# A nanobody against a cyanobacterial nucleotidyl transferase domain

The binder covered a surface of helices, strands and loops on a polymerase nucleotidyl transferase domain-containing protein from Cyanophyceae, where exposed aromatic and aliphatic side chains lay next to a cluster of charged ones. All structures and binding changes here were computed, and none was confirmed by measurement.

The target sequence: MNINQLIQEKREEIIMIAAKHGASNLRIFGSVARGEADENSDLDLLIDYDSKKRSPWFPLRLIRELETLLGCKVDIVTEQGLKDRIKERVLQEAMRL

The starting nanobody: QVQLVESGGGLVQPRGSLRLSCAASGFTFSLYILSWYRQAPGKEREMVSTIMKNGGITNYSDSVKGRFTISRDNAKNTVYLHMNSLKPEDTAVYYCNAYRRGDEPWGQGTQVTVSS

Modelled complex:
């Protein structure tokens, strides 16, 4: 099963796990969003989060749970956490989960 | 070889301050989430604080929130824990941890003792 098929199959679970940790508005970017992913590719997620409602140890526990669910590396960033020079490219390619 | 080396521990009076440092080598530091854990005698190791790869998100356990500050300097491959208003219950061995899927190196720890 390729990473795109796995993400679609697990979509509701990914959203539910993210919400448990205070994350919302999940968007995929990087190689998965560009259609260039293979079985070794990371899942790059752009998110919003509510600092008042996030779980303890955010984002480490969120990342670990998603990696366990998906069996691949997961990287999580916020829009403010993006470096200026790549921000436009990331926002342009980002796809809502 | 992958190493995390903690320093800055010691004996301190209540309400005192310490700054712990953890110097990293042998891996690409900027790609890892950094955390501090501690373990008191007879207790389970507990997470104290964690910091994102680029320093944007930090978290603290309830027992240290407002008193401890985590920071990182990716240029120096070092993560810090600035501890203020220390209490006897903060006495523990403090461990540095780095996390990336498939790789989670640990330091050997540094002792912090707050006199009672």
């Amino acid at each position: 099963m390729n990473i795109n098929q796995l993400i679609q199959e697990k979509r509701e679970e990914i959203i539910m796990i993210a919400a448990k940790h205070g994350a919302s508005n999940l968007r995929i970017f990087g190689s998965v969003a560009r259609g260039e992913a293979d079985e070794n590719s990371d899942l790059d997620l752009l998110i919003d989060y509510d600092s008042k409602k996030r779980s303890p140890w955010f984002p480490l526990r969120l990342i670990r749970e998603l990696e366990t669910l998906l069996g691949c590396k997961v990287d999580i960033v916020t829009e403010q956490g993006l470096k200026d020079r790549i921000k436009e490219r990331v926002l342009q390619e980002a796809m809502r989960l | 070889q992958v190493q995390l080396v903690e320093s800055g521990g010691g004996l301190v009076q209540p309400r005192g301050s310490l700054r712990l440092s953890c110097a990293a080598s042998g891996f690409t530091f900027s790609l890892y989430i950094l955390s501090w854990y501690r373990q008191a005698p007879g207790k389970e190791r507990e997470m104290v604080s964690t910091i994102m790869k680029n320093g944007g998100i930090t978290n603290y356990s309830d027992s240290v929130k407002g008193r401890f500050t985590i920071s990182r300097d990716n240029a120096k491959n070092t993560v810090y824990l600035h501890m203020n208003s220390l209490k006897p219950e903060d006495t523990a061995v403090y461990y540095c941890n780095a996390y990336r899927r498939g790789d989670e190196p640990w330091g050997q720890g540094t002792q912090v003792t707050v006199s009672s």

Numbering runs sequentially along each chain, without an antibody scheme, and every swap is in the binder. At the start, CDR2 reached from the target's Trp57 and Phe58 across to its Asp75, helped by the framework residues Met47 and Ser61 against Trp57. The binder's Ile33, in CDR1, touched the target's Leu60, while CDR3 lay along the helix bearing Arg64 and Glu67.

## CDR2 and CDR3 across the target's face

The first variant combined Thr50Trp in CDR2 with Tyr99Gln in CDR3. Thr50 had rested on the target's Trp57, while Tyr99 had packed against Leu60 and Arg64 and hydrogen-bonded to Glu67. Carrying both swaps, the binder was predicted to bind far more weakly than the start. It found no reliable placement. An indole may have been too bulky beside the target's tryptophan, and glutamine lacked tyrosine's flat packing face.

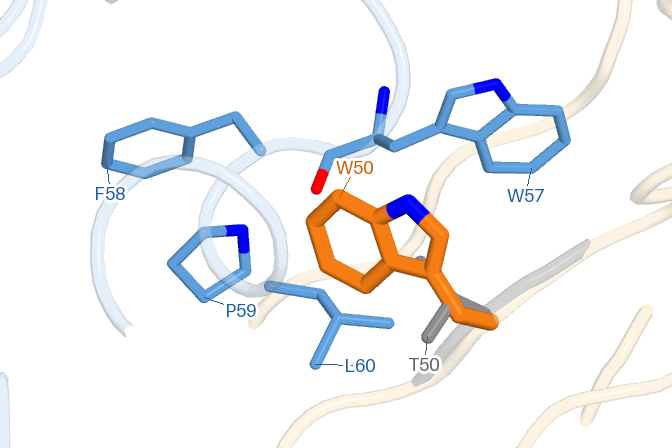
Thr50Trp, laid onto the earlier pose near the target's Trp57, Phe58 and Leu60, with the old side chain gray, the new one orange and target residues blue. Each close-up shows one of several predicted models, with close polar atoms joined by dashes; the text follows the consensus of the predictions, so the two can differ.

Next came Ile57Asp with Arg101Pro. Ile57, in CDR2, had lain among the target's Tyr49, Phe58, Pro59 and Thr78; Arg101, in CDR3, had run along Glu67 and Lys73 and hydrogen-bonded to the Gly71 backbone. Modelled with the target, this variant seemed a weaker binder. Its position was again uncertain. Either a charge in a largely nonpolar spot or a proline constraining CDR3 could have been responsible.

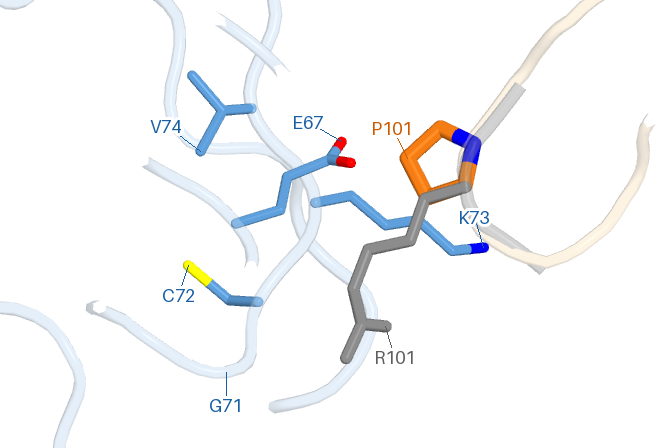
Arg101Pro beside the target's Glu67, Gly71, Cys72 and Lys73.

Met52Ser and Lys53Arg changed neighbors in CDR2. Met52 had touched the target's Pro59 and Ile76, and Lys53 had formed a salt bridge with Asp75. The prediction was a large improvement, and this became the best design so far. Ser52 made no lasting contact, but Arg53 bridged to both Asp42 and Asp75 of the target. The broad guanidinium group plausibly suited those clustered carboxylates, though removing the methionine may also have let the loop settle.

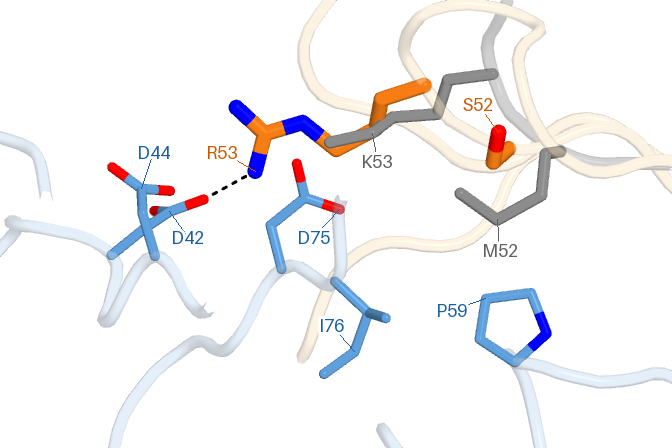
Met52Ser and Lys53Arg with the target's Asp42, Asp44, Pro59, Asp75 and Ile76.

Thr50Arg was then paired with Asn59Leu, also in CDR2. Both old residues had packed on the target's Trp57, and Asn59 had also hydrogen-bonded to Arg54 and the Phe58 backbone. With these swaps, predicted binding fell far below the best design so far. The nanobody moved to the target's C-terminal end, with Leu59 on Met95 and Leu97, and Arg50 close to the like charges of Arg11 and Arg96. I took this to mean that the original site no longer accommodated it.

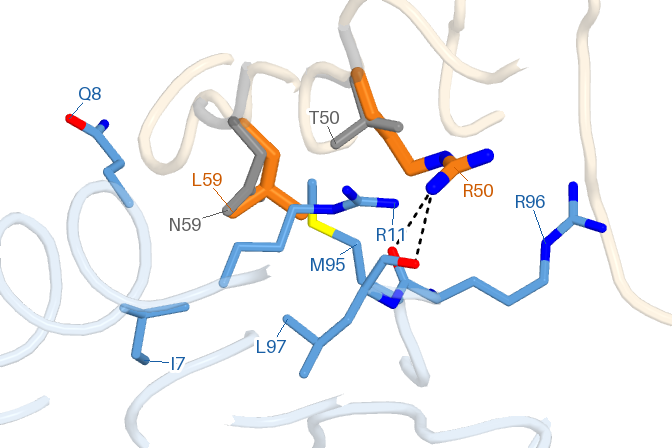
Thr50Arg and Asn59Leu near the target's Arg11, Met95, Arg96 and Leu97, with the old binder laid onto the new pose.

## Position 53 and the aspartate cluster

Arg53Asn came with Arg100Pro in CDR3. Both arginines had formed salt bridges with the target's Asp42, Arg53 also reaching Asp75 and Arg100 lying against Lys73. The modelled variant appeared a much weaker binder. No dependable pose emerged, perhaps because so much charge pairing vanished at once, or because proline distorted the loop.

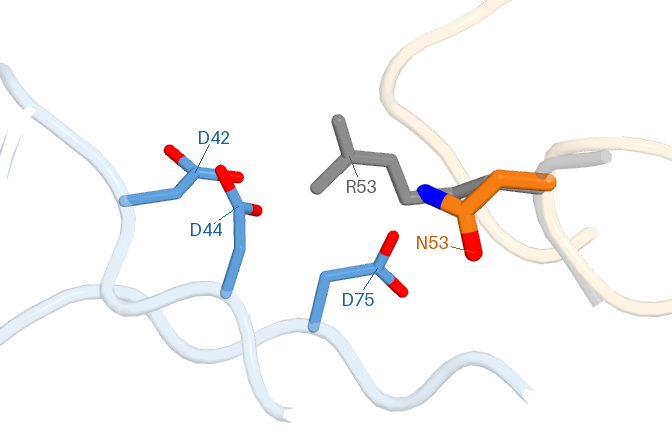
Arg53Asn, laid onto the earlier pose, facing the target's Asp42, Asp44 and Asp75.

Another variant combined Arg53Lys, at that same aspartate cluster, with Ile57Asp, where isoleucine had packed on the target's Phe58, Pro59 and Thr78. The computed result was a step back. Lys53 kept the bridge to Asp75 but not to Asp42, and Asp57 turned to the target's Tyr49 and Arg54, gaining a hydrogen bond and a salt bridge. Such exposed polar contacts may have been poor payment for the lost hydrophobic packing.

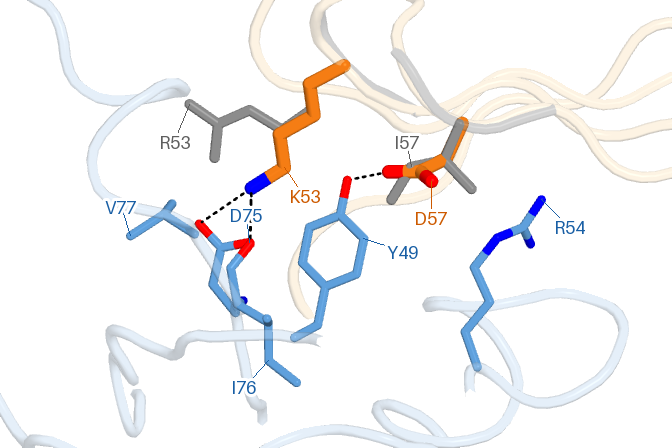
Arg53Lys and Ile57Asp with the target's Tyr49, Arg54, Asp75 and Ile76, the old binder laid onto the new pose.

Arg53His, again replacing the partner of the target's Asp42 and Asp75, was tried with Gly56Gln, at a CDR2 position that had made no stable contact. Predicted binding was essentially unchanged, and the Arg53 design was kept. His53 only grazed the target, while Gln56 packed on its Gln80. Either the new contact offset the missing salt bridges, or those bridges mattered less than they had appeared to.

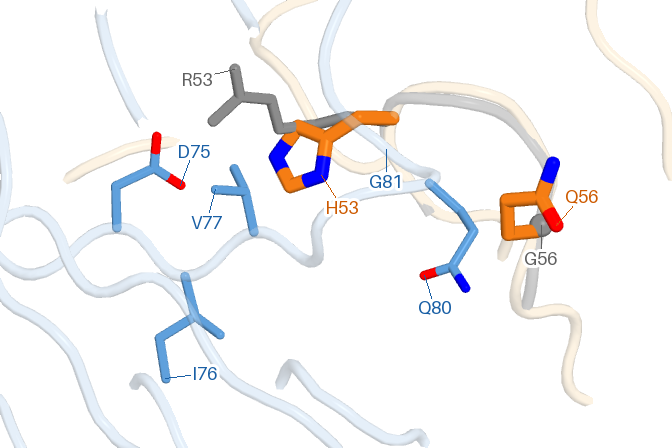
Arg53His and Gly56Gln near the target's Asp75, Ile76, Gln80 and Gly81, with the old binder laid onto the new pose.

## The margins of CDR1 and CDR3

Leu34Met in CDR1 and Asp103Ser in CDR3 replaced residues that had no persistent contact with the target. In the model this variant seemed a stronger binder, and it became the best design so far. Neither new side chain engaged the target, and the binder's Thr50 stopped packing on the target's Trp57. The contacts did not explain the gain.

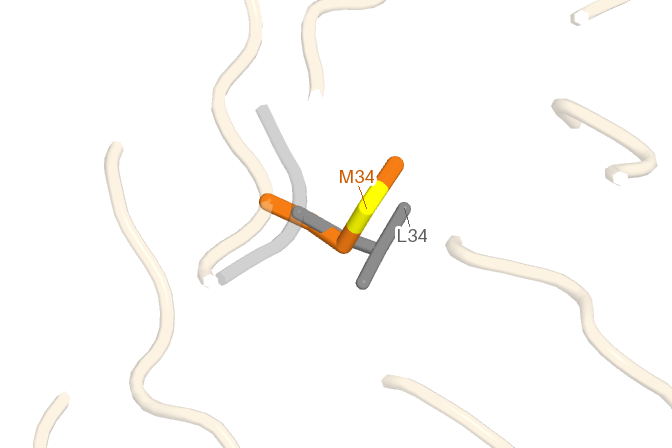
Leu34Met, with no target residue near enough to be drawn.

## CDR2 beside the target's Tyr49 and Gln80

Thr50Ser, Arg53Gln and Gly56Glu went in together. By then Thr50 was hydrogen-bonding to the backbone of the target's Pro56, Arg53 still bridged Asp42 and Asp75, and Gly56 merely brushed Thr78 and Gly81. The prediction was an improvement, and all three were carried forward in the new best design so far.

The pose shifted. Ser50 packed on the target's Trp57, Gln53 hydrogen-bonded to the Ile76 backbone, and Glu56 lay against Gln80 while hydrogen-bonding to Tyr49 and Thr78. The binder's Asn54 moved its hydrogen bond from the target's Gly81 backbone to that of Gln80. A carboxylate is a good acceptor for tyrosine and threonine hydroxyls, so Glu56 was an attractive explanation, although it was never tested alone. A positive charge at 53 was evidently dispensable here.

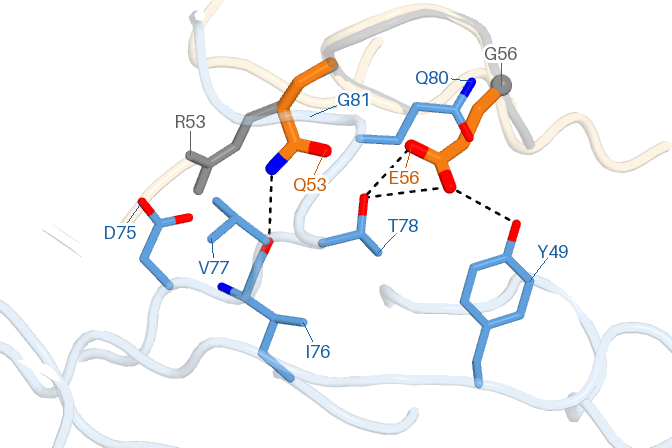
Arg53Gln and Gly56Glu with the target's Tyr49, Ile76, Thr78 and Gln80, the old binder laid onto the new pose.

Gln53Asn and Ile57Val each trimmed a carbon. Gln53 had bonded to the target's Ile76 backbone, and Ile57 had packed on Tyr49 and Phe58. Carrying them, the binder was predicted to bind less well. Val57 kept both aromatic partners and also touched the target's Arg54, but Asn53 lost its hold. Insufficient reach at 53 seemed the likelier cause, though valine may have packed less fully.

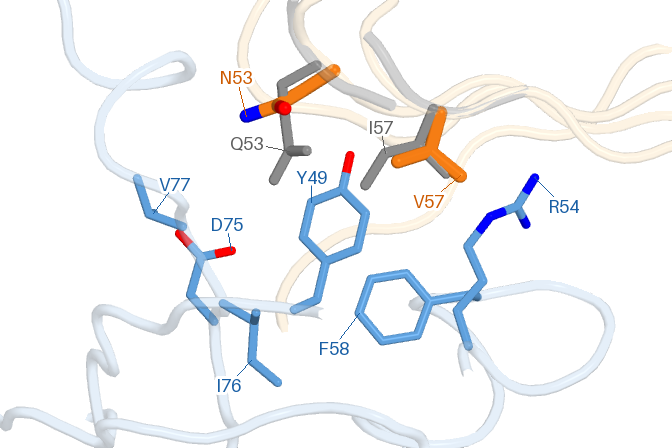
Gln53Asn and Ile57Val near the target's Tyr49, Arg54, Phe58 and Ile76.

## The aromatic patch and the adjoining helix

Ile57Asp was next combined with Tyr99Arg. Ile57 had sat against the target's Tyr49 and Phe58, and Tyr99 against Leu60 and Arg64, with its hydrogen bond to Glu67. The modelled variant looked a far weaker binder. Asp57 formed a salt bridge with the target's Arg54, and Arg99 with Glu67, but the packing on Phe58, Leu60 and Arg64 disappeared, as did the hydrogen bonds of the binder's Glu56. Charge pairing apparently could not replace that fit.

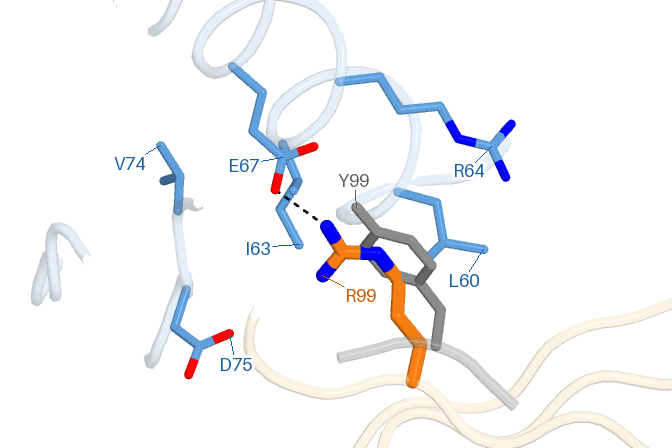
Tyr99Arg beside the target's Leu60, Ile63, Arg64 and Glu67.

A further variant carried Ile33Val, Glu56Leu and Thr58Asp. Ile33 had touched the target's Pro59 and Leu60, Glu56 had bonded to Tyr49 and Thr78, and Thr58 had made a backbone hydrogen bond to Arg54. The computed outcome was a large regression. Asp58 kept that backbone bond, but Val33 reached only the target's Leu60, and Leu56 only Gln80. Leucine could not satisfy the hydroxyls that glutamate had engaged, which probably contributed alongside the thinner packing at 33.

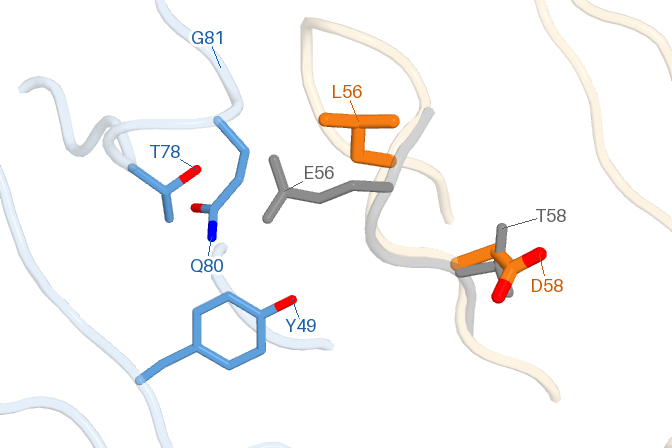
Glu56Leu and Thr58Asp with the target's Tyr49, Thr78, Gln80 and Gly81.

Ser50Thr and Ile57Asp altered the residues lying on the target's Trp57 and on its Tyr49 and Phe58, respectively. With this pair, binding was predicted to be greatly impaired. Both new residues kept those neighbors, and Asp57 again paired with the target's Arg54, while the binder's Asn54 lost its bond to Gln80. Since threonine had served at 50 in earlier designs, I suspected mainly the cost of stripping water from a carboxylate beside aromatic rings.

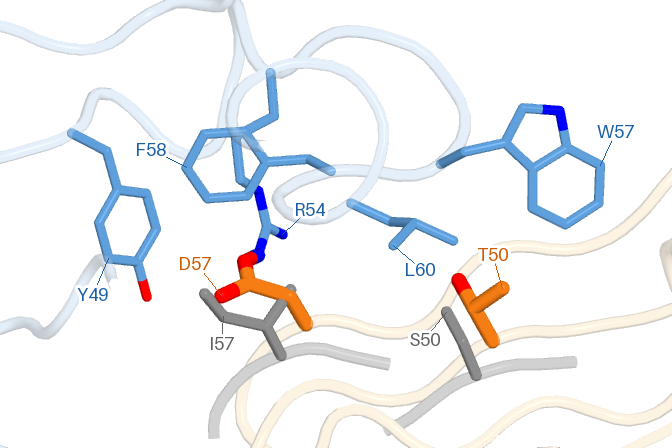
Ser50Thr and Ile57Asp among the target's Tyr49, Arg54, Trp57 and Phe58.

## CDR3 along the helix and the aspartates

Tyr99Val came with Arg101Lys. Tyr99 had spanned the target's Leu60, Arg64 and Glu67, and Arg101 by now formed salt bridges with Asp42, Asp44 and Asp75. In the modelled complex the variant seemed a weaker binder. Val99 touched only Leu60, and Lys101 bridged to Asp42 and Asp44 but no longer to Asp75. Each smaller side chain did part of its predecessor's job, and either shortfall could have accounted for the decline.

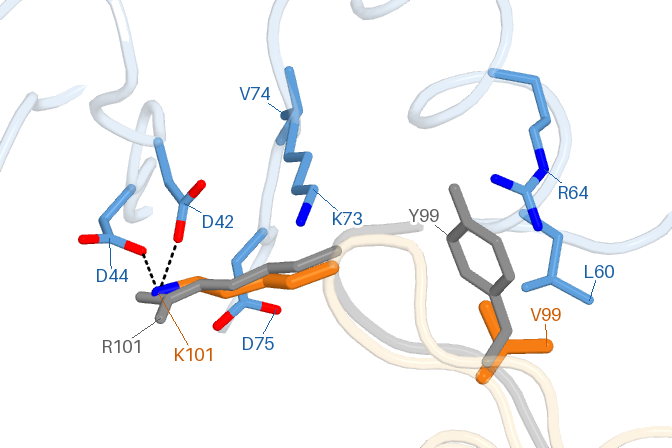
Tyr99Val and Arg101Lys with the target's Asp42, Asp44, Leu60, Arg64 and Asp75.

Thr58Val, Tyr99Gln and Gly102Asp were tried together. Thr58 had bonded through its backbone to the target's Arg54, Tyr99 had lain on the helix, and Gly102 had skimmed Glu67 and Lys73. The prediction was a steep drop in binding. Val58 preserved the backbone bond, but Gln99 scarcely reached the target's Leu60, Asp102 found no partner, and the binder's Glu104 lost its salt bridge to Arg64. CDR3 appeared to have loosened from the helix, plausibly for want of the tyrosine ring.

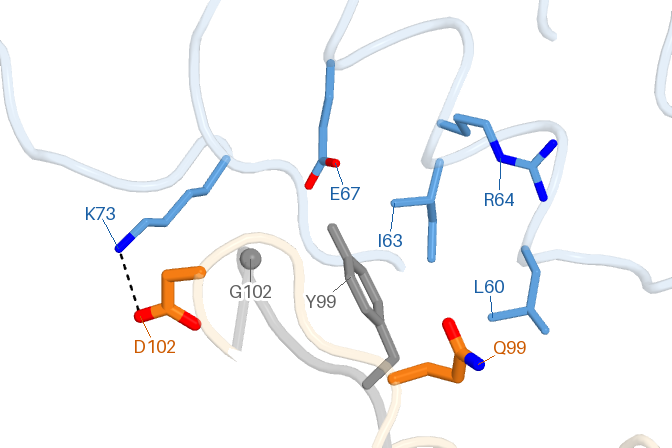
Tyr99Gln and Gly102Asp near the target's Leu60, Arg64, Glu67 and Lys73.

## The CDR2 asparagines

Asn54His was paired with Asn59Leu. Asn54 had packed on the target's Gly81 and hydrogen-bonded to the Gln80 backbone, while Asn59 had packed on Trp57 and bonded to the Phe58 backbone. Carrying these swaps, the binder was predicted to be much weaker. It had no trustworthy pose. Leucine could not make the amide's hydrogen bond, and histidine may have fitted poorly against the target's main chain.

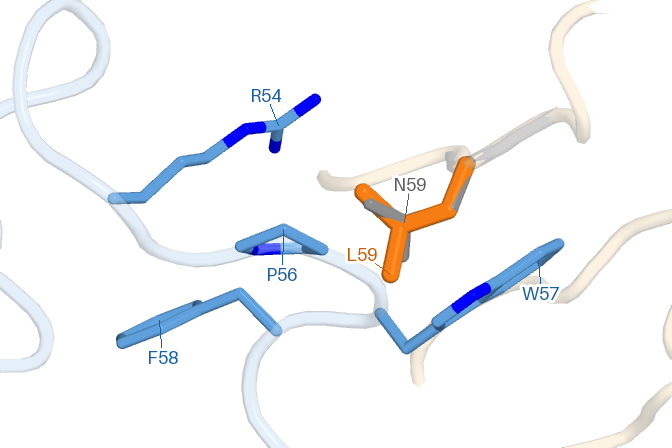
Asn59Leu, laid onto the earlier pose, beside the target's Arg54, Pro56, Trp57 and Phe58.

## What the target favored

The best design overall carried Leu34Met, Thr50Ser, Met52Ser, Lys53Gln, Gly56Glu and Asp103Ser. It was predicted to bind far better than the start, through a confidently modelled interface.

Its sequence: QVQLVESGGGLVQPRGSLRLSCAASGFTFSLYIMSWYRQAPGKEREMVSSISQNGEITNYSDSVKGRFTISRDNAKNTVYLHMNSLKPEDTAVYYCNAYRRGSEPWGQGTQVTVSS

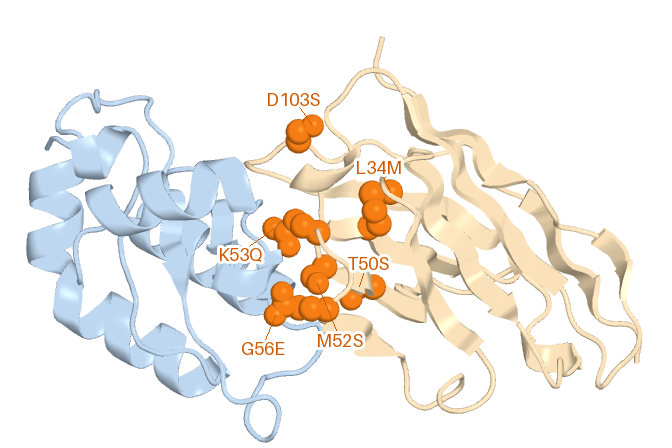
The whole final complex, with the target pale blue, the binder pale orange and the side chains that differ from the start as orange spheres.

Because swaps always came in groups, the preference at any one position remained an inference. On the hydrophobic side, the predictions favored a small residue at binder position 50 against the target's Trp57, isoleucine at 57 against Tyr49 and Phe58, and isoleucine at 33 against Pro59 and Leu60. Tyrosine at 99 both packed on the helix and reached Glu67, and every variant that replaced it fared worse.

Among the polar contacts, they favored asparagines at binder positions 54 and 59 and glutamine at 53, all bonding to target backbone, with glutamate at 56 for the hydroxyls of the target's Tyr49 and Thr78. Position 53 also accepted arginine, but in the best design it was the binder's Arg100 and Arg101 that met the aspartate cluster, while Glu104 paired with the target's Arg64.

The predictions argued against bulk at binder position 50, asparagine at 53, aspartate at 57, leucine at 56 or 59, and proline at 100 or 101. Above all, they disfavored giving up close packing or a well-placed hydrogen bond for a new salt bridge.